Design review of an antibody Fv against a TfoX N-terminal domain-containing protein

The target is a TfoX N-terminal domain-containing protein: MDVTNSNADAINTYNELAQELAATNDDVTLGKMFGMPCINVNRKAFAGLFQDDMVFKLTGDAHAQALQLEGARLFDPSNMGRPMKEWVQVPFAHAASWAGMAAHALAYVGKR

The starting Fv, numbered sequentially along each chain, is: VH: EVTLKESGPALVKPTQTLTLTCTFSGFSLSTAGIGVGWIRQPPGKALEWLANIYSNDDKDYNPSLKNRLTISKDTSKNQVVLTMTNMDPVDTATYYCARIYMTRFDVWGQGTMVTVSS VL: DIQMTQSPSSLSASVGDRVTITCLASEDNDLGFAWYQQKPGKAPKLLIYAAKILESGVPSRFSGSGSGTDYTLTISSLQPEDFATYYCQQAANYQVTFGGGTKVEIK

Predicted complex (target, then binder):
């Protein structure tokens, strides 16, 4: 089974967003956690790439709006019904919304 | 059942290169979100992370040791190999391999003791 | 570089006591934060991952909490089998770092 092409667009879209955020915000850095690409503000993770999807640390209206997207769900890294309450997994099908969610996550996590 | 087992020499002389093999079963390194890491523990001391390798062949190394470490995998043999150069008596430790499952080391091998002495 | 300050380095407690162990992490990434238990002569065993999620088969007396850079492992009612050394672990910025460990001894 060739799995390489199914992720290419998601990876490219994530990388373009992440690099733009780092280039336009002095406090934003790119990193990885157990091989998972992530985006940090002042060493605090606010977004990342999980498989073909992005995960965002969100609160308030942004959190609720993200969960309204078809296929979006609270991030459950074990897939055992124990999701993380502030992290929302947003499918690649909604990649047009990723930049807006990243901006909200950056604002939320950056002020902490 | 997921299992990992470390193998390699119990005794290494200073300046020699240590090669450790992690042989595992019950999972495949071809699966996304899966990896294998190496951690060591000197007698009576804390755990120290060495290196990770992931299913996509990405690698991370402890920055204080990165010039001495090389990690590789053979997915068809269910093996991960760690090489550590220029061994010194301070490197005497129990060496563990452990499965990385998404965000954690969820299953550990029993460990293998490596003594570095003349 | 990731730095971790785990405290206390050791403690003595009685069966039934509430025990709290703290890690101060230089990175704030709850996704990559975990707690491990290690008994003498044995490999570490995962207790808690993603700061708060109990690994399958771990007794409910264990709990994790964390906000920002402060993470806490709590044992609500210490049992004789909980005599062990506990390690926190952070994964962030291409690195994994363990805390220095907390040895829990039964009085």
């Amino acid at each position: 089974m060739d799995v390489t092409n199914s992720n290419a667009d998601a990876i490219n879209t994530y990388n373009e967003l992440a690099q733009e955020l780092a280039a336009t915000n002095d406090d934003v850095t790119l990193g990885k956690m157990f091989g998972m690409p992530c985006i940090n503000v002042n060493r605090k993770a606010f977004a990342g790439l999980f498989q073909d999807d992005m995960v965002f640390k969100l609160t308030g209206d942004a959190h609720a709006q993200a969960l309204q997207l078809e296929g979006a769900r609270l991030f459950d890294p074990s897939n055992m019904g124990r999701p993380m309450k502030e992290w929302v997994q947003v499918p690649f099908a909604h990649a047009a919304s990723w930049a807006g969610m990243a901006a909200h996550a950056l604002a939320y996590v950056g002020k902490r | 059942e997921v299992t990992l087992k470390e193998s390699g020499p119990a005794l290494v002389k200073p300046t020699q290169t240590l090669t450790l093999t992690c042989t595992f079963s019950g999972f495949s390194l071809s699966t996304a979100g899966i990896g294998v890491g190496w951690i060591r523990q000197p007698p009576g001391k804390a755990l120290e992370w060495l290196a990770n390798i992931y299913s996509n062949d990405d690698k991370d190394y402890n920055p204080s040791l990165k010039n001495r470490l090389t990690i590789s995998k053979d997915t068809s043999k269910n093996q991960v190999v760690l090489t550590m150069t220029n061994m010194d008596p301070v490197d005497t430790a129990t060496y563990y391999c452990a499965r990385i499952y998404m965000t954690r080391f969820d299953v550990w091998g029993q460990g293998t003791m490596v003594t570095v002495s003349s | 570089d990731i730095q971790m300050t785990q405290s206390p380095s050791s403690l003595s407690a009685s069966v039934g006591d509430r025990v709290t162990i703290t890690c101060l992490a230089s990175e704030d990434n709850d996704l990559g934060f975990a707690w491990y238990q290690q008994k003498p002569g044995k490999a570490p065993k995962l207790l808690i991952y993603a700061a708060k999620i109990l690994e399958s088969g771990v007794p409910s007396r264990f709990s994790g909490s964390g906000s920002g850079t402060d993470y806490t492992l709590t044992i609500s009612s210490l049992q004789p089998e909980d005599f062990a050394t506990y390690y926190c672990q952070q994964a962030a910025n291409y690195q994994v770092t363990f805390g220095g460990g907390t040895k829990v001894e039964i009085k």

All structures and outcomes here are computed predictions, not measurements, and real binding may differ.

Round 1 assesses heavy-chain p.Met102Arg in CDR-H3; the binder is predicted to far outperform the start and becomes the working design. Arginine keeps methionine's packing against target Phe50 and adds a hydrogen bond to the target Pro77 backbone. A long side chain with a donor tip seems suited to both jobs.

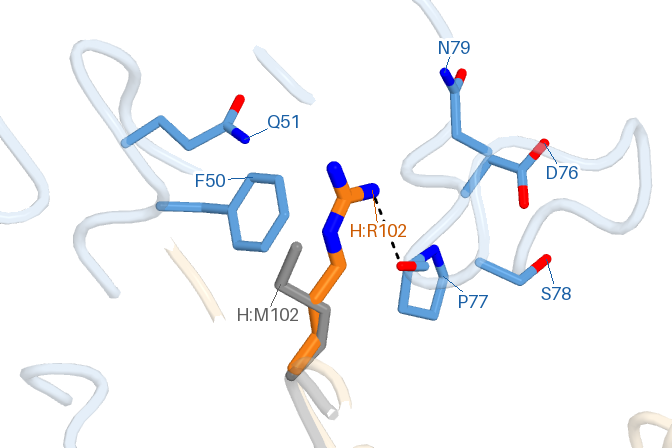
Heavy-chain p.Met102Arg, old side chain gray and new orange, with target residues including Phe50 and Pro77 in blue. Throughout, dashed lines are the polar contacts of just the one model drawn; a bond that most other predictions lack is treated as absent in the text.

In round 2, light-chain p.Ala91Gly in CDR-L3 is evaluated, and the result is a much looser predicted binder. Alanine rests against target Met33 and Phe34, which glycine only grazes. The methyl group probably fills a small hydrophobic space.

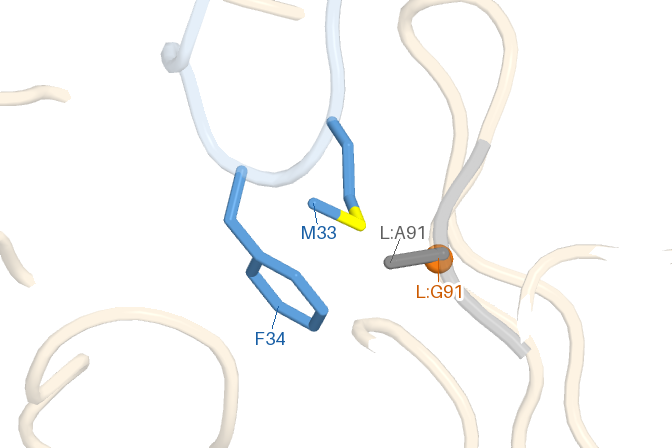
Light-chain p.Ala91Gly with target Met33 and Phe34.

Round 3 enters light-chain p.Gly32Tyr in CDR-L1, and the computed verdict is a severely impaired binder. Glycine brushes target Met33, so a ring may lack room, but the tyrosine cannot be placed reliably and the cause remains uncertain.

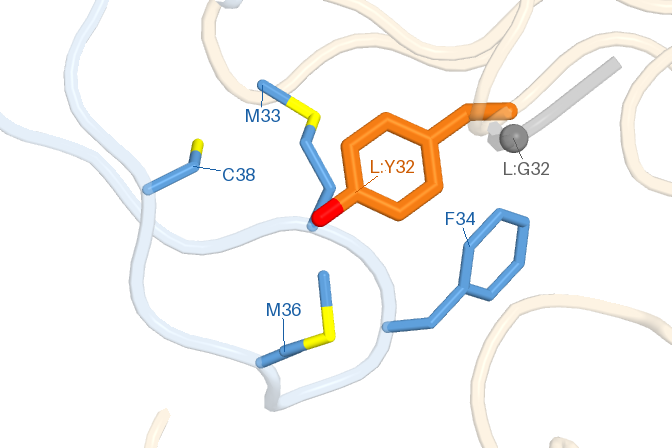
Light-chain p.Gly32Tyr with target Met33, Phe34, Met36 and Cys38.

Put simply, round 4's light-chain p.Ala92Trp makes the modelled binder stick far less tightly. This CDR-L3 alanine skims target Lys32 and Met33, whereas tryptophan lies against target Asn40 and Arg43. Light-chain Ser26 and Asp28 each lose a hydrogen bond to that arginine, suggesting that the bulk displaces CDR-L1.

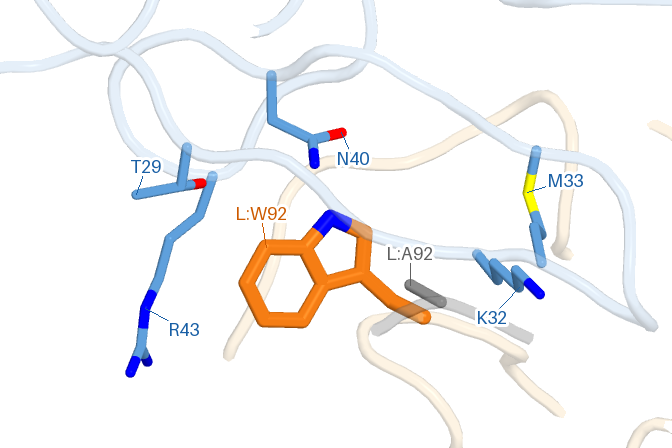
Light-chain p.Ala92Trp with target Lys32, Met33, Asn40 and Arg43.

Applied to the working design in round 5, heavy-chain p.Arg102Gly strongly disfavors predicted binding. Both the packing against target Phe50 and the bond to target Pro77 disappear, supporting a direct role for the arginine side chain.

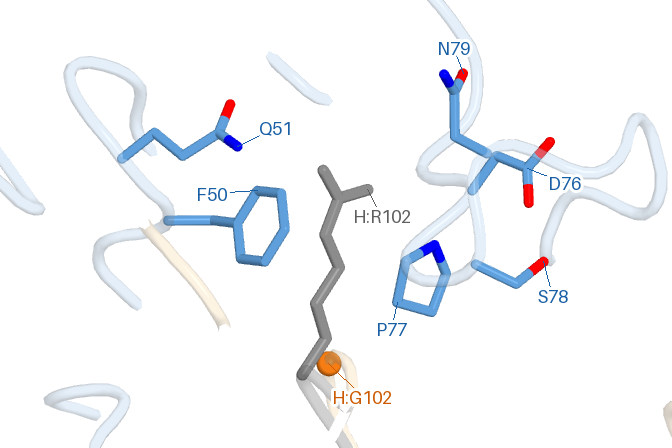
Heavy-chain p.Arg102Gly with target Phe50 and Pro77.

Against the target, round 6's light-chain p.Tyr94Asn variant is predicted to perform better than the working design, and replaces it. This CDR-L3 position keeps its backbone pairing with target Lys32 and trades packing against target Gly31 for another hydrogen bond to the lysine's backbone. A compact amide appears to suit this strand edge better than a ring.

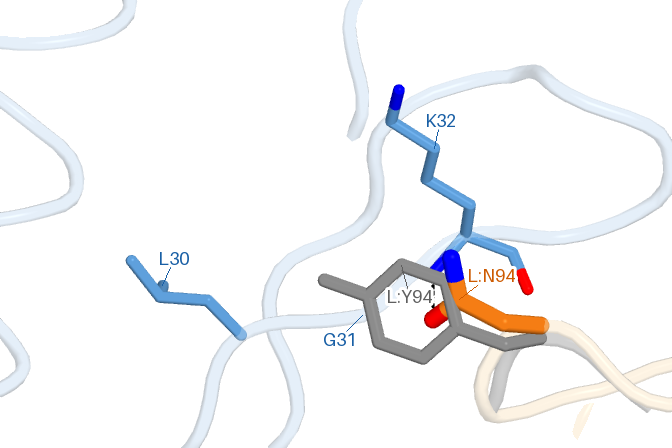
Light-chain p.Tyr94Asn with target Gly31 and Lys32.

Round 7 assesses heavy-chain p.Phe105Leu/light-chain p.Asp30Gly; the binder is expected to fall far short of the working design. Leucine in CDR-H3 still meets target Phe34, but glycine in CDR-L1 gives up a salt bridge to target Lys57 and a hydrogen bond to target Trp87. The missing carboxylate is a plausible cause, though neither change is tested alone.

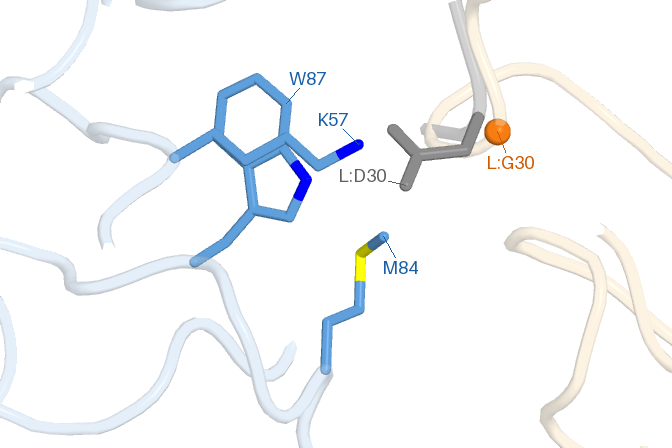
Light-chain p.Asp30Gly with target Lys57, Met84 and Trp87.

In round 8, heavy-chain p.Gly33Asn/light-chain p.Gly32Ala is evaluated, giving a much looser predicted binder. Where the glycines make little contact, asparagine in CDR-H1 reaches target Phe50 and alanine presses on target Met33 and Phe34. However, light-chain Asp28 loses its backbone bonds to target Arg43 and Ala45, so either addition may wedge the surfaces apart.

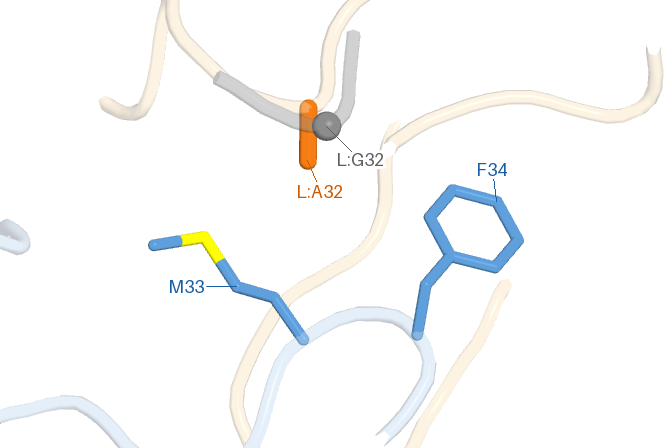
Light-chain p.Gly32Ala with target Met33 and Phe34.

Round 9 enters heavy-chain p.Asp60Glu/light-chain p.Lys52Ser; the computed verdict is an improved binder, and both changes are kept. The longer CDR-H2 acid only grazes target Lys32 and Gly35, and neither lysine nor serine at the CDR-L2 position holds a stable contact. The contacts do not explain the gain.

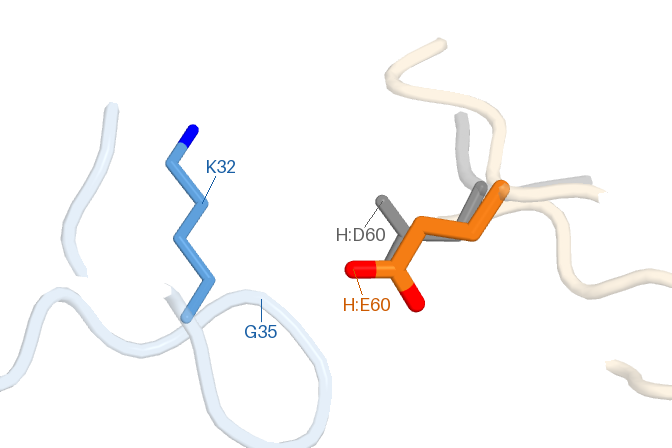
Heavy-chain p.Asp60Glu with target Lys32 and Gly35.

Round 10's light-chain p.Ala91Tyr makes the modelled binder hold the target much less tightly. Tyrosine extends alanine's contact with target Phe34 to target Lys32 and Met33, but light-chain Asp28 loses its backbone bond to target Arg43. With glycine also disfavored, the space seems sized for a small side chain.

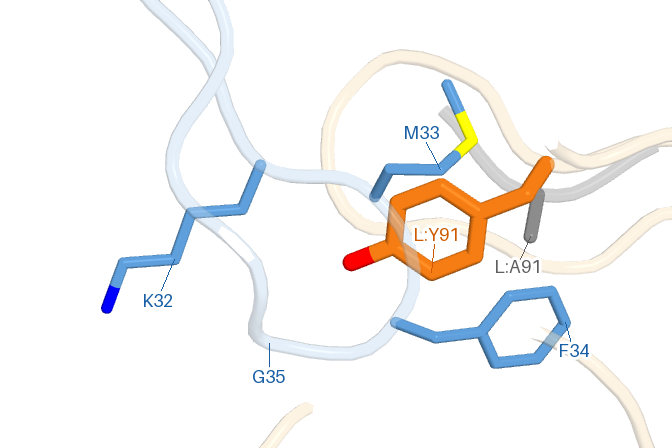
Light-chain p.Ala91Tyr with target Lys32, Met33 and Phe34.

Applied in round 11, heavy-chain p.Arg102Ser/light-chain p.Asp30Pro strongly disfavors predicted binding. Serine falls short of target Phe50 and Pro77, while proline touches target Met84 but cannot replace the acid's bonds to target Lys57 and Trp87. Both losses probably matter, in unknown shares.

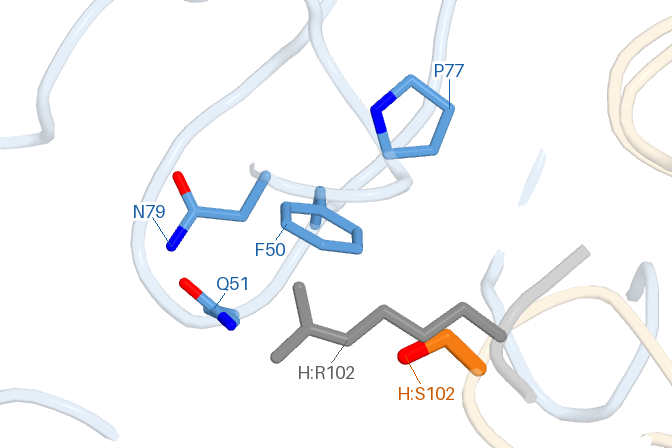
Heavy-chain p.Arg102Ser with target Phe50 and Pro77.

Against the target, round 12's light-chain p.Asp28Tyr variant is predicted to perform about on par with the working design, which keeps aspartate. Either residue lies against target Lys44 and pairs its backbone with target Arg43 and Ala45. Reliance on main-chain bonds may explain why such different side chains serve.

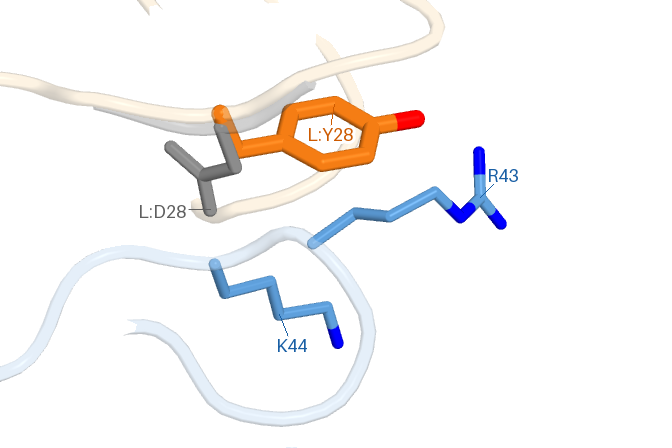
Light-chain p.Asp28Tyr with target Arg43 and Lys44.

Round 13 assesses light-chain p.Asp30Glu; the binder is expected to perform much like the working design, and the change is not kept. Glutamate preserves the salt bridge to target Lys57 and the hydrogen bond to target Trp87, adding contact with target Met84. The carboxylate seems to matter more than its exact reach.

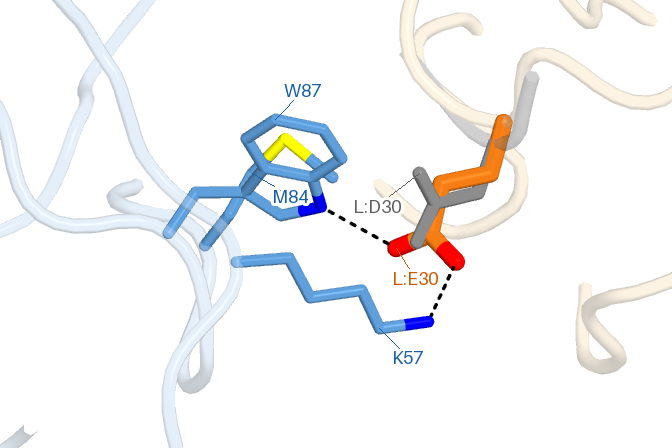
Light-chain p.Asp30Glu with target Lys57, Met84 and Trp87.

In round 14, the reversion light-chain p.Asn94Tyr is evaluated, and the result is a looser predicted binder. Packing against target Gly31 returns, but the extra hydrogen bond to the target Lys32 backbone goes, consistent with the preference seen in round 6.

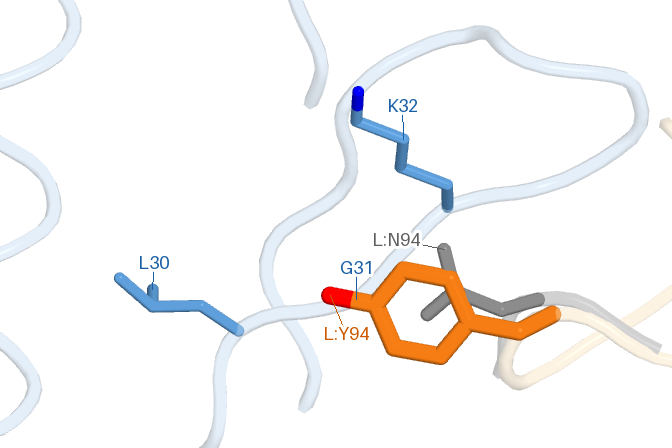
Light-chain p.Asn94Tyr with target Gly31 and Lys32.

Round 15 enters heavy-chain p.Gly33Lys/light-chain p.Asn29Ile, and the computed verdict is a greatly impaired binder. Lysine merely brushes target Gln51. Isoleucine loses asparagine's packing against target Met33 and Ala45, and neighboring light-chain Asp28 loses its backbone bond to that alanine. CDR-L1 may be unseated, though either change could be responsible.

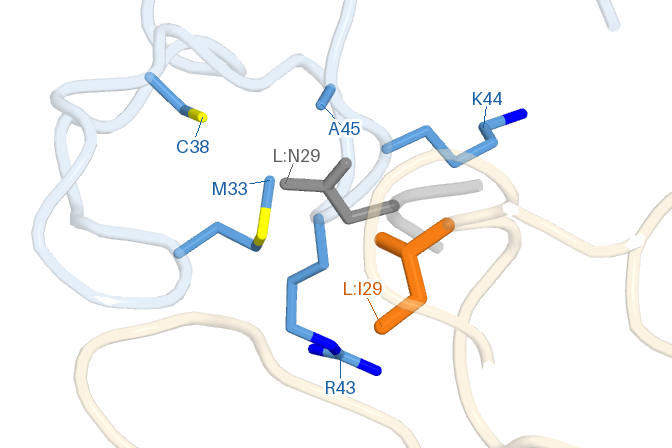
Light-chain p.Asn29Ile with target Met33, Arg43, Lys44 and Ala45.

Put simply, round 16's light-chain p.Leu31Phe/p.Ile53Ala makes the modelled binder stick far less tightly. Phenylalanine stays among target Met33, Phe75 and Met84 but exchanges target Trp87 for Met36, while alanine in CDR-L2 nearly loses isoleucine's contact with target Arg82. Crowding at one site, a gap at the other, or both could account for this.

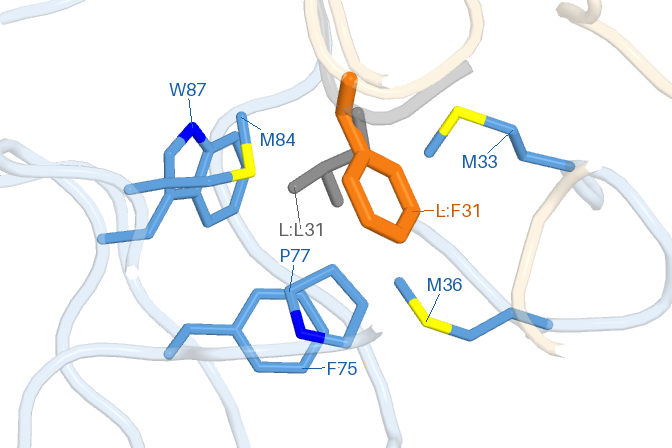
Light-chain p.Leu31Phe with target Met33, Met36, Phe75, Met84 and Trp87.

Applied in round 17, light-chain p.Asn29Gly/p.Tyr49Arg strongly disfavors predicted binding. The framework arginine keeps tyrosine's contacts with target Ser78 and adds a salt bridge to target Asp76. Glycine, however, lets go of target Met33 and Ala45, and heavy-chain Arg102 leaves target Phe50. The new charge pair apparently cannot offset the losses.

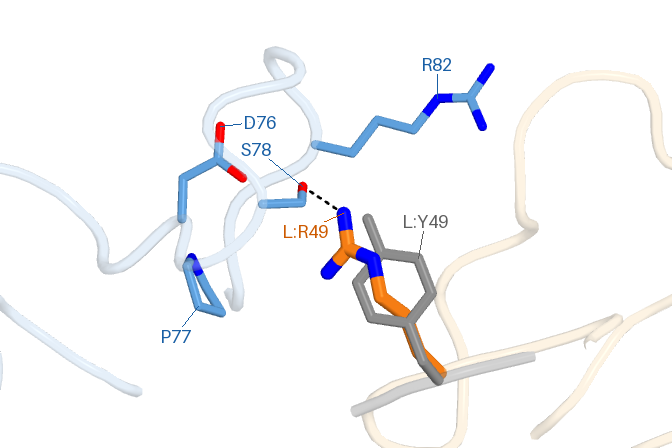
Light-chain p.Tyr49Arg with target Asp76 and Ser78.

Against the target, round 18's heavy-chain p.Arg104Phe/light-chain p.Ser52Asp variant is predicted to perform far worse than the working design. The CDR-H3 arginine only skims target Phe34 and Ser78, and the serine has no lasting contact. The variant docks differently, with phenylalanine grazing target Arg82 and aspartate grazing target Lys85, so local contacts say little about the cause.

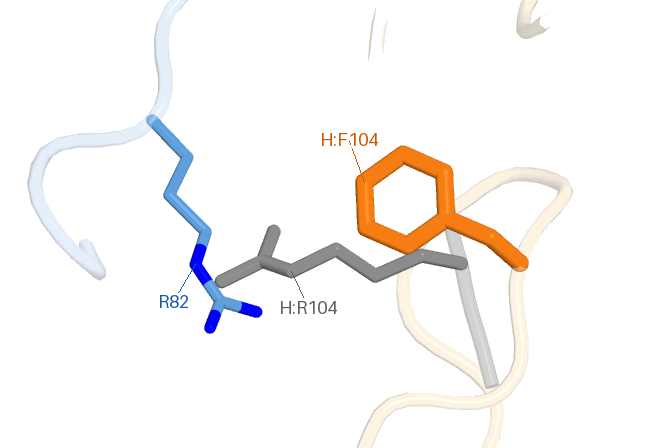
Heavy-chain p.Arg104Phe with target Arg82, the old binder overlaid on the new pose.

The best design overall is the working design from round 9, predicted to bind far better than the start. It carries heavy-chain p.Met102Arg/p.Asp60Glu and light-chain p.Lys52Ser/p.Tyr94Asn: VH: EVTLKESGPALVKPTQTLTLTCTFSGFSLSTAGIGVGWIRQPPGKALEWLANIYSNDDKEYNPSLKNRLTISKDTSKNQVVLTMTNMDPVDTATYYCARIYRTRFDVWGQGTMVTVSS VL: DIQMTQSPSSLSASVGDRVTITCLASEDNDLGFAWYQQKPGKAPKLLIYAASILESGVPSRFSGSGSGTDYTLTISSLQPEDFATYYCQQAANNQVTFGGGTKVEIK

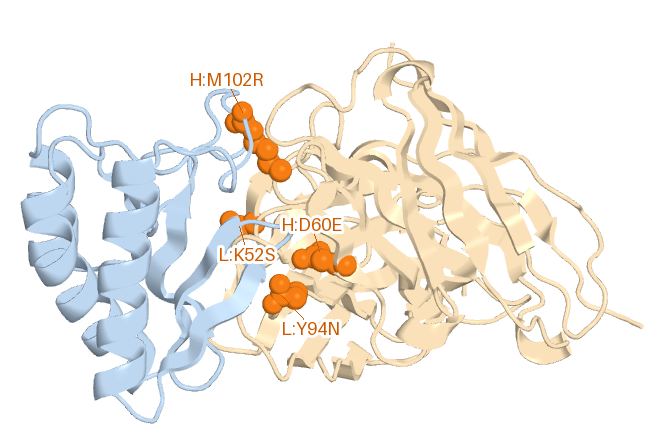
The final complex, target pale blue and binder pale orange, with side chains that differ from the start as orange spheres.

The predictions favor a binder that surrounds target Phe34 with mostly hydrophobic side chains, including heavy-chain Tyr54, Ile100 and Phe105 and light-chain Ala91 and Val96, and seats light-chain Leu31 among target Met33, Phe75, Met84 and Trp87. Around that core, they favor arginine at heavy-chain 102 to span target Phe50 and Pro77, asparagine at light-chain 94 for the target Lys32 backbone, and either acid at light-chain 30 for target Lys57 and Trp87. Heavy-chain Glu60 and light-chain Ser52 are supported only as a pair.

Light-chain 28 accepts aspartate or tyrosine, but its backbone pairing with target Arg43 and Ala45 looks worth protecting, since many large predicted losses disturb it. The predictions disfavor glycine or tyrosine at light-chain 91, large rings at light-chain 32 and 92, and glycine at heavy-chain 102. Evidence for retaining heavy-chain Gly33 and Arg104 and light-chain Asn29, Leu31, Tyr49 and Ile53 comes only from paired changes. Overall, they favor added hydrogen bonds to the target's exposed backbone over added bulk near target Met33 and Phe34.